# Antibody Fv edits against YtxJ

The target is the bacillithiol system redox-active protein YtxJ from Flavobacteriales.

Target sequence: MGWFNKSSFNWTNIVSFNNLEDFMKLSYDHKLLLFKHSTRCSISSMAKNRIEVVNQSKIENCFLLDLISYREISDKIESIFQVKHESPQVLIIKDGKCIQHLSHMEINWSNIN

Starting Fv, numbered sequentially along each chain: VH: QVQLVQSGAEVKKPGSSVKVSCKASGGSISNFEVSWVRQAPGQGLEWMGWINAFIDKTNYAQKFQGRVIITADESSNTAYMELNSLKSEDTAVYYCAKRGFVSSSSSSPGTPGALDIWGQGTMVTVSS VL: DIVLTQTPLSLPVSLGDQASISCRSSQSLLDSDGNTNLHWYLQKPGQSPKLLIYKVSNRLSGVPDRFSGSGSGTDFTLKISRVEAEDLGVYFCSQSGKNNIYTFGAGTKLELK

Structure prediction before any mutation:
Amino acid sequence: MGWFNKSSFNWTNIVSFNNLEDFMKLSYDHKLLLFKHSTRCSISSMAKNRIEVVNQSKIENCFLLDLISYREISDKIESIFQVKHESPQVLIIKDGKCIQHLSHMEINWSNIN
Amino acid sequence: QVQLVQSGAEVKKPGSSVKVSCKASGGSISNFEVSWVRQAPGQGLEWMGWINAFIDKTNYAQKFQGRVIITADESSNTAYMELNSLKSEDTAVYYCAKRGFVSSSSSSPGTPGALDIWGQGTMVTVSS
Amino acid sequence: DIVLTQTPLSLPVSLGDQASISCRSSQSLLDSDGNTNLHWYLQKPGQSPKLLIYKVSNRLSGVPDRFSGSGSGTDFTLKISRVEAEDLGVYFCSQSGKNNIYTFGAGTKLELK
Repeated sequence: MGWFNKSSFNWTNIVSFNNLEDFMKLSYDHKLLLFKHSTRCSISSMAKNRIEVVNQSKIENCFLLDLISYREISDKIESIFQVKHESPQVLIIKDGKCIQHLSHMEINWSNIN
Repeated sequence: QVQLVQSGAEVKKPGSSVKVSCKASGGSISNFEVSWVRQAPGQGLEWMGWINAFIDKTNYAQKFQGRVIITADESSNTAYMELNSLKSEDTAVYYCAKRGFVSSSSSSPGTPGALDIWGQGTMVTVSS
Repeated sequence: DIVLTQTPLSLPVSLGDQASISCRSSQSLLDSDGNTNLHWYLQKPGQSPKLLIYKVSNRLSGVPDRFSGSGSGTDFTLKISRVEAEDLGVYFCSQSGKNNIYTFGAGTKLELK
């Protein structure tokens, strides 16, 4: 019986402005992935599933934002990283700046540098 | 459009300190890193350090570690650079500058890391 | 500790001449994300430096097309196809590397013969 390896992929949730501050601080030590997820959207769920494949992961530190619950945090992310909001969207953050972003069907490890 | 306006020129004695202000308009200073760069008369540009006001994180050039303090006050939308134990070789124009915008696509170049908006400069003269 | 070496330090020209300015880095400026963070600034007499070209070859909006940047790895060039009076001043190359540490070349003064 084979193990489904998806559950060993760990998300850290961003649910507060304090979490966003900690995320930004951590970006100065590590390359980070931020997934902006719409829980009401099948395209967003499909994109999230594509990232959750552990064997393809290029980034250890992955963060999840629920866009339905945390619109104020999503707005702040748009302003501090200067990336137009899209849903779903992945931001790659390093040294306090967004170095790459992907949206919708582009969201795949093969498109992440 | 973000603009950066600096405090006026200062004349200081050796051994004293100076604190230069950099007021942002057209955007919150918590939305970008502010760097400080100086230029001695007739010489090139020298990076001193930066602040990320959102997380209150600073990074200083090793040359200035222990003498420079960079702070920000979000309520006044102003960044500050304080240089202590002034010497005659600290006579320079001091600039604040903003780190540029992030790219807008998966492979699009932005201006990340480039200093895209500069203050007008503040002359600091250190003489006995 | 990346060192940028500009040549020449002084470049006397006549208006209408082509000008070429070299910037050489002590180590490759290609980062692990595929970016080459080499920038060019112009400081006109009595003014603050202004960003001219970012990431080797990208002109900032409003910069005339007579300016072009090129290079890779450790060797970079700024060219001005036909020098105008407004182009006079000091040109700096700069890198923005790991931990957002900045270094500048010593500058090249473009001046009339």

All structures and binding outcomes here are computed predictions, not measurements.

## Step 1: Heavy-chain S103L, S104N and G113W

Heavy-chain S103L, S104N and G113W together give a large predicted loss against the starting design. In these CDR-H3 positions, the backbone of S103 hydrogen-bonds to target H101, S104 grazes the same histidine, and G113 lies just within reach of target K97. The variant cannot be placed reliably on the target. All three side chains grow, so crowding is plausible, but no single edit can be blamed. The starting design remains the current lead.

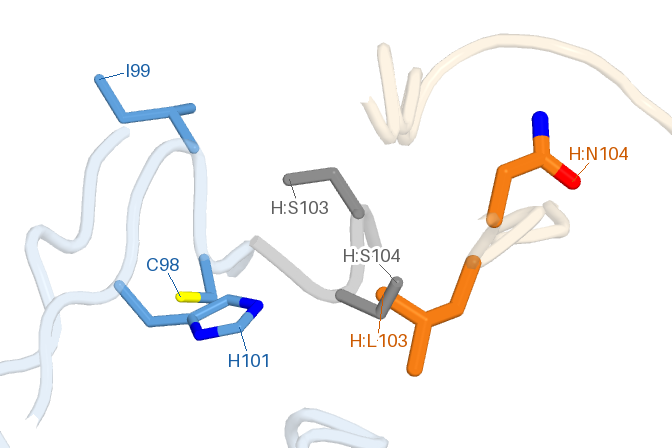
Heavy-chain S103L and S104N overlaid on the earlier pose near target C98, I99 and H101, with old side chains gray, new ones orange and target residues blue. Each close-up shows one of several predicted models, with close polar atoms joined by dashes; only those that persist from model to model count as bonds in the text.

## Step 2: Heavy-chain S108G

Heavy-chain S108G produces a large predicted gain. The serine has no lasting contact, whereas the glycine makes a backbone-to-backbone hydrogen bond with H101, on a target strand. Heavy-chain S106 and S107 gain hydrogen bonds to target S103, and heavy-chain V102 settles against target Q82, although heavy-chain E33 loses its bond to target Y28. Glycine allows backbone angles that other residues resist, which probably lets CDR-H3 lie along the strand. This variant becomes the current lead.

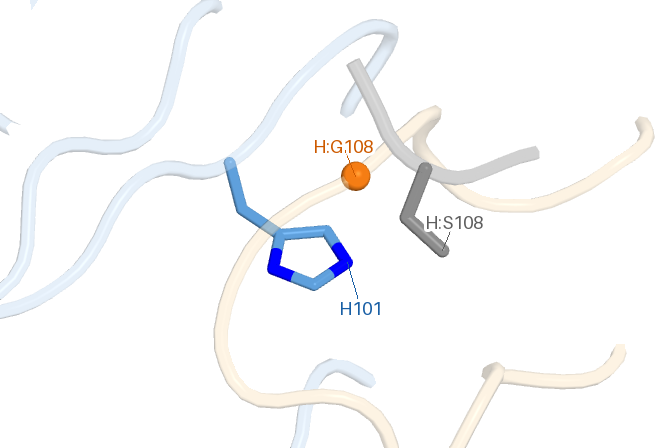
Heavy-chain S108G beside target H101, with the old binder overlaid on the new pose.

## Step 3: Heavy-chain R99D

A large predicted loss follows heavy-chain R99D. The CDR-H3 arginine hydrogen-bonds to the backbone of target G96 and rests against target K97. An acid might seem a better neighbor for that lysine, but here the aspartate holds no contact and the pose shifts. Heavy-chain E33 gains a salt bridge with target K97 and heavy-chain P109 meets target C98, while heavy-chain residues 106 to 108 lose their hydrogen bonds to the strand. That trade seems to be the cost, and the edit is dropped.

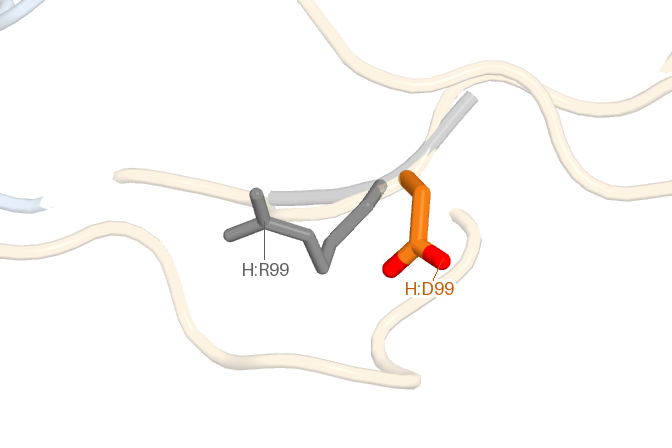
Heavy-chain R99D, with the old binder overlaid on the new pose and no target residue close enough to draw.

## Step 4: Heavy-chain I55V, light-chain K98P and N100G

Combining heavy-chain I55V with light-chain K98P and N100G leads to a predicted loss. In CDR-H2, I55 covers E21, M24, K25 and Y28 on a target helix, while the shorter valine reaches only M24 and K25. In CDR-L3, proline gives up K98's faint contact with target D95, and glycine removes N100's hydrogen bonds to target K97 and the D95 backbone. Heavy-chain R99 and T111 also lose hydrogen bonds, though heavy-chain E33 pairs with target K97. Either thinned patch could be responsible, and none of the edits is kept.

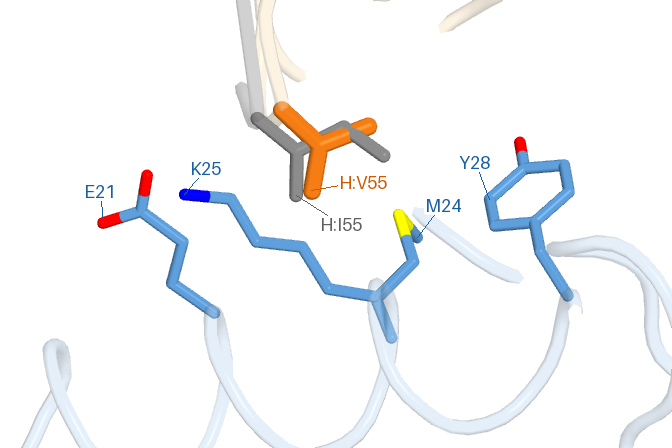
Heavy-chain I55V beside target E21, M24, K25 and Y28.

## Step 5: Heavy-chain F54M, R99F and P109G

With heavy-chain F54M, R99F and P109G, the result is a predicted loss. F54 in CDR-H2 sits against the target's helical residues L20, E21, M24, K76 and I80, and methionine keeps all but K76. F99 still leans on target K97 but lacks arginine's hydrogen bond to G96. G109 preserves the backbone bond to target H101. Elsewhere, heavy-chain V102 leaves target Q82 and heavy-chain S106 loses its bond to target S103. These small subtractions may add up. The current lead stands.

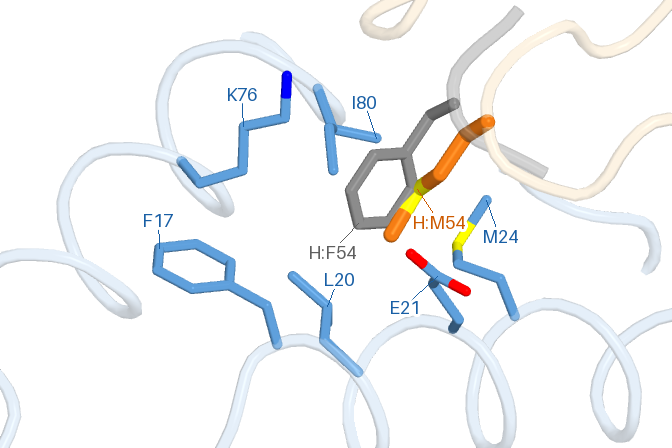
Heavy-chain F54M among target F17, L20, E21, M24, K76 and I80.

## Step 6: Heavy-chain G108D

Heavy-chain G108D causes a large predicted loss. The backbone bond to target H101 disappears, along with the neighboring bonds to target S103 and heavy-chain V102's contact with target Q82. These are the contacts that arrived in step 2. Since both serine and aspartate fare much worse than glycine, the position probably needs glycine's flexibility or its lack of a side chain. G108 stays.

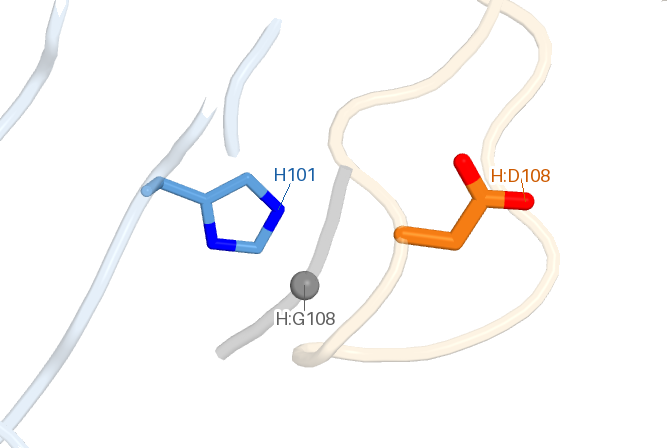
Heavy-chain G108D beside target H101.

## Step 7: Heavy-chain G100P, P109S and T111N

Heavy-chain G100P, P109S and T111N leave predicted binding about level. P100 skims target Q82 as glycine does. S109 and N111 retain the backbone bonds to target H101 and C98, respectively, though N111 lacks threonine's contact with Q82. Heavy-chain F101 gains packing against target E78, V83 and K84, while heavy-chain S30, R99 and V102 lose contacts. The changes may offset one another, and the current lead is retained.

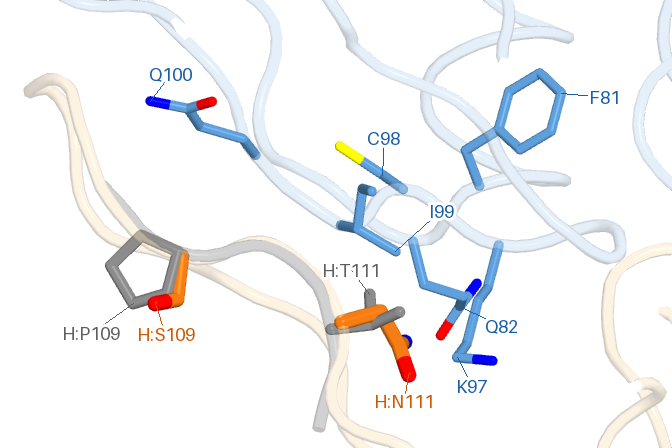
Heavy-chain T111N and P109S near target Q82, K97, C98, I99 and Q100.

## Step 8: Heavy-chain G100T

On its own, heavy-chain G100T brings a predicted loss. Both residues only brush target Q82, so the contacts do not explain it. A branched side chain might disturb the shape of CDR-H3, although step 7 shows that proline can be accommodated here alongside other edits. The threonine is not carried forward.

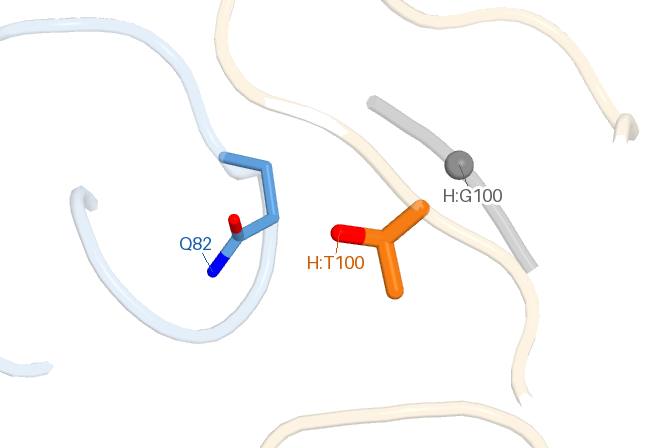
Heavy-chain G100T beside target Q82.

## Step 9: Heavy-chain S106D, S107Y and T111A

Heavy-chain S106D, S107Y and T111A amount to a large predicted loss. In the current lead, S106 rests against target E86, S107 against target L102 and E106, and both hydrogen-bond to target S103. T111 touches target Q82 and pairs backbones with C98. None of the replacements holds a contact, the pose moves, and heavy-chain V102 and P109 disengage too. Aspartate may be repelled by target E86, and tyrosine may be too large beside the strand, but these effects are not separated. The set is discarded.

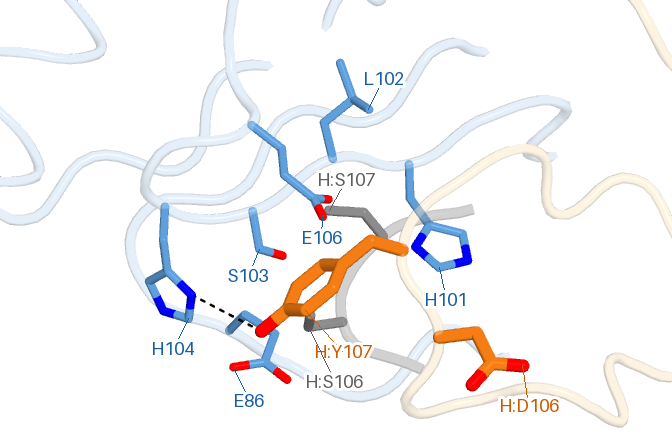
Heavy-chain S107Y and S106D near target E86, H101, L102, S103 and E106.

## Step 10: Heavy-chain F54W and I55F, light-chain D33F

For heavy-chain F54W and I55F with light-chain D33F, the outcome is a large predicted loss. F54 and I55 already fit against the target helices around M24, and larger aromatics may overfill that surface. Light-chain D33, in CDR-L1, touches target I99 and forms salt bridges with K31 and K94, which phenylalanine cannot make. No dependable pose emerges, so both explanations remain inferences. The current lead is unchanged.

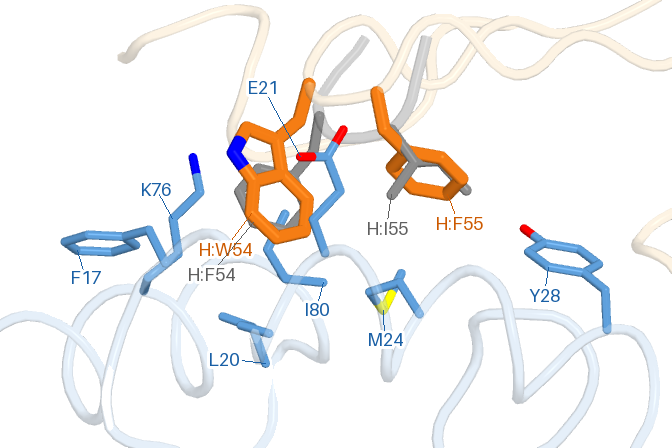
Heavy-chain F54W and I55F near target L20, E21, M24, Y28, K76 and I80.

## Step 11: Heavy-chain R99D and T111N, light-chain S96T

Heavy-chain R99D and T111N with light-chain S96T yield a predicted gain. In place of arginine's bond to target G96, D99 forms a salt bridge with target K97 and a backbone hydrogen bond to Q82. N111 keeps the backbone pairing with target C98 and lies against K97 instead of Q82. Light-chain position 96 makes no lasting contact before or after. Heavy-chain E33 and light-chain N100 also close around target K97, with a salt bridge and packing respectively, and light-chain N99 bonds to target D95.

R99D alone gives a large predicted loss, and T111N appears earlier in a neutral set, so the benefit seems to depend on the combination. It may let the acids reach the lysine without pulling CDR-H3 off the strand. All three edits enter the current lead.

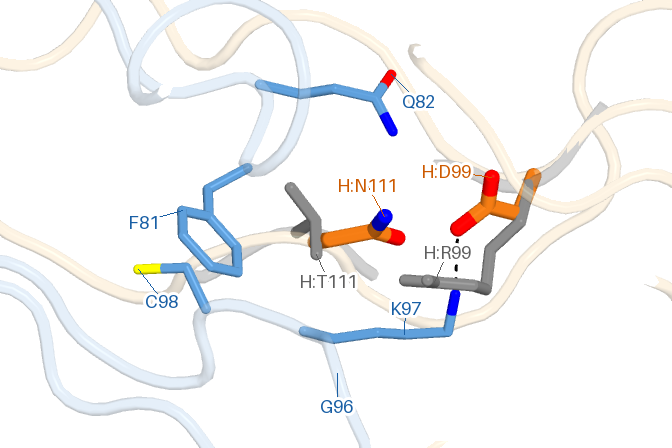
Heavy-chain T111N and R99D near target F81, Q82, G96, K97 and C98.

## Step 12: Heavy-chain F101G, S104G and S106G

Predicted binding holds steady with heavy-chain F101G, S104G and S106G. F101's backbone bond to target Q82 fades to a light touch, and G104 comes just within reach of target K84 and H101. G106 keeps the backbone bonds to target H101 and S103 and replaces packing against E86 with another backbone bond. These side chains appear dispensable as a group, but the edits are not adopted.

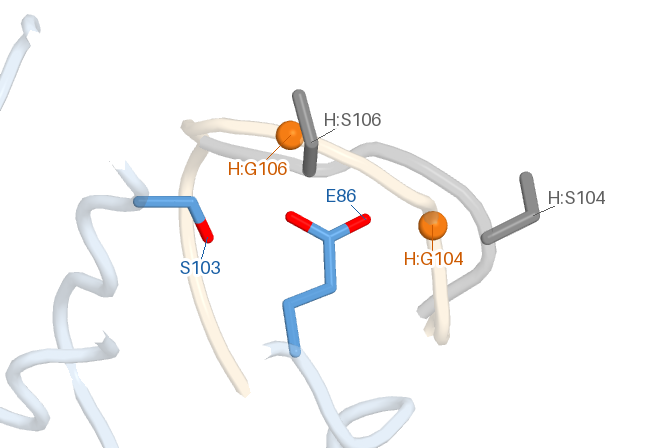
Heavy-chain S106G and S104G near target E86 and S103.

## Step 13: Heavy-chain G100V, S103K and S106F

Making heavy-chain G100V, S103K and S106F results in a large predicted loss. In the current lead, G100 lies close to target Q82, S103 hydrogen-bonds to target H101, and S106 bonds to the strand beside target E86. The variant has no trustworthy pose. Added bulk in this closely fitted loop is a likely cause, and valine is branched like the threonine of step 8. All three edits are dropped.

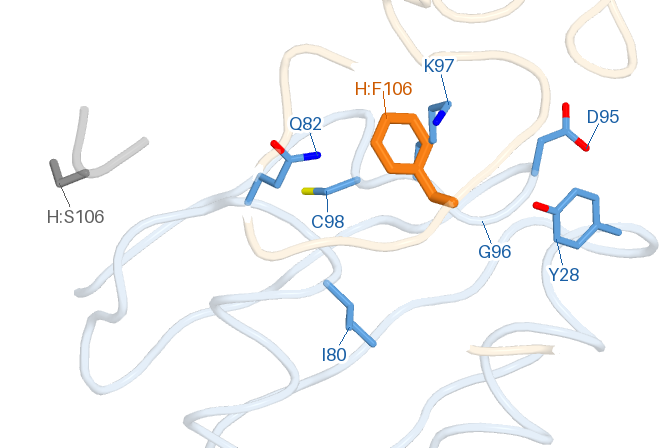
Heavy-chain S106F overlaid on the earlier pose, with target Y28, I80, Q82, K97 and C98 among the residues drawn.

## Step 14: Heavy-chain I55Y, K57N and F101S

A large predicted loss comes from heavy-chain I55Y, K57N and F101S. I55 and K57 both lie against target Y28, while F101 bonds through its backbone to target Q82. The model finds no convincing placement for the variant. Because F101 is replaced without an overall cost in step 12, suspicion falls more on CDR-H2, where tyrosine may crowd the helix and asparagine may fall short of Y28. The current lead stays.

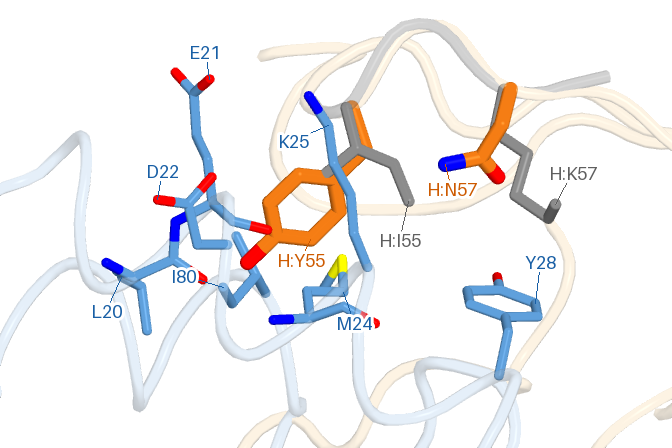
Heavy-chain I55Y and K57N overlaid on the earlier pose near target E21, M24, K25 and Y28.

## Step 15: Heavy-chain S106G

Heavy-chain S106G alone makes no appreciable difference to predicted binding. Glycine keeps the backbone bond to target H101 and gains one to E86, while the bond to target S103 lapses. The position seems to work mainly through its backbone. The current lead keeps serine.

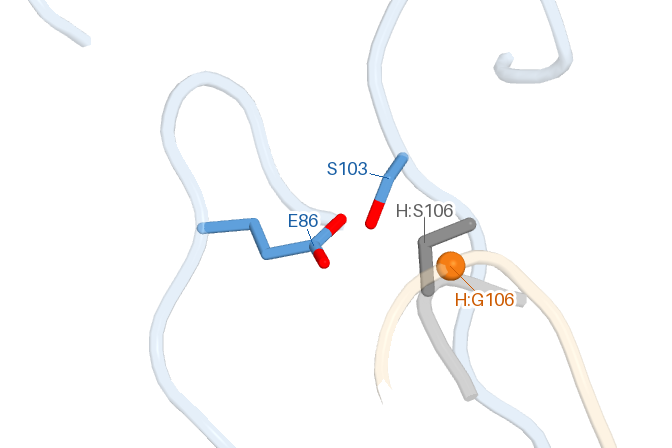
Heavy-chain S106G beside target E86 and S103.

## Step 16: Heavy-chain S106G and P109S, light-chain N37Y

Heavy-chain S106G and P109S plus light-chain N37Y give neither a predicted gain nor a loss. G106 bonds through its backbone to target E86, H101 and S103, whereas S109 only skirts target I99, Q100 and H101, without proline's backbone bond. Light-chain Y37 just reaches target I99, where asparagine has no contact. Light-chain D31 gains a salt bridge with target K94 as light-chain D33 loses its bridge to K31, perhaps an even exchange. Nothing is carried forward.

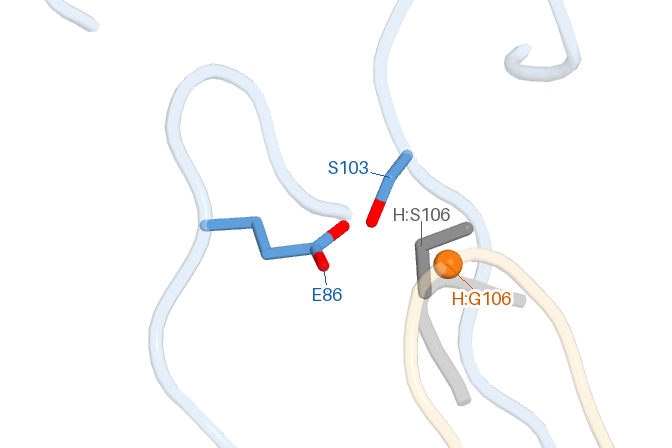
Heavy-chain S106G near target E86 and S103.

## Step 17: Heavy-chain E33R, G100P and S106G

Together, heavy-chain E33R, G100P and S106G incur a large predicted loss. E33, in CDR-H1, forms a salt bridge with target K97, and arginine would bring a like charge to that lysine. No reliable pose is available to confirm this. S106G is neutral alone, making the charge reversal the main suspect, though G100P near target Q82 is otherwise untested in this background. The edits are not kept.

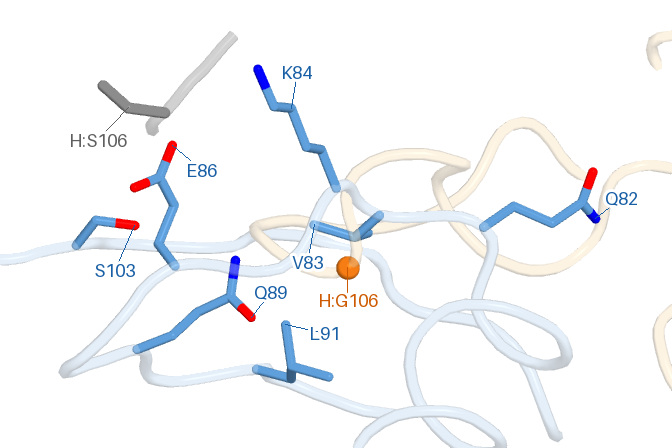
Heavy-chain S106G overlaid on the earlier pose near target Q82, K84, E86 and S103.

## The resulting design and what YtxJ favors

The best design is that of step 11, carrying heavy-chain R99D, S108G and T111N and light-chain S96T. It has a confidently modelled interface and a large predicted gain over the start.

Final Fv: VH: QVQLVQSGAEVKKPGSSVKVSCKASGGSISNFEVSWVRQAPGQGLEWMGWINAFIDKTNYAQKFQGRVIITADESSNTAYMELNSLKSEDTAVYYCAKDGFVSSSSSGPGNPGALDIWGQGTMVTVSS VL: DIVLTQTPLSLPVSLGDQASISCRSSQSLLDSDGNTNLHWYLQKPGQSPKLLIYKVSNRLSGVPDRFSGSGSGTDFTLKISRVEAEDLGVYFCSQTGKNNIYTFGAGTKLELK

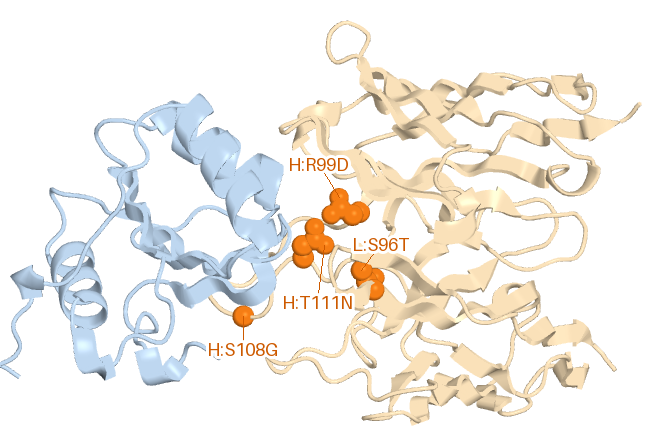
The whole final complex, with the target pale blue, the binder pale orange and side chains that differ from the start as orange spheres.

The predictions favor a slim CDR-H3 that hydrogen-bonds along the target strand from C98 to S103, largely through backbone. Heavy-chain G108 is the clearest requirement, with small residues at heavy-chain 103, 106 and 107 and the backbone of N111 paired with target C98.

On the target helices, they favor aromatic F54 and aliphatic I55 of the heavy chain around M24, with heavy-chain W50 and K57 against Y28 and heavy-chain S30 and N31 bonding to K76. The target's lysines suit acids: light-chain D33 for K31 and K94, and heavy-chain E33 and D99 for K97, although D99 is favored only together with heavy-chain N111 and light-chain T96. CDR-L3 adds polar contacts to target D95.

The predictions disfavor replacing heavy-chain G108 or putting threonine at heavy-chain 100. Less certainly, since the evidence comes from combined edits, they argue against adding bulk along the strand, resizing heavy-chain 54 and 55, and removing the acids that face the target's lysines.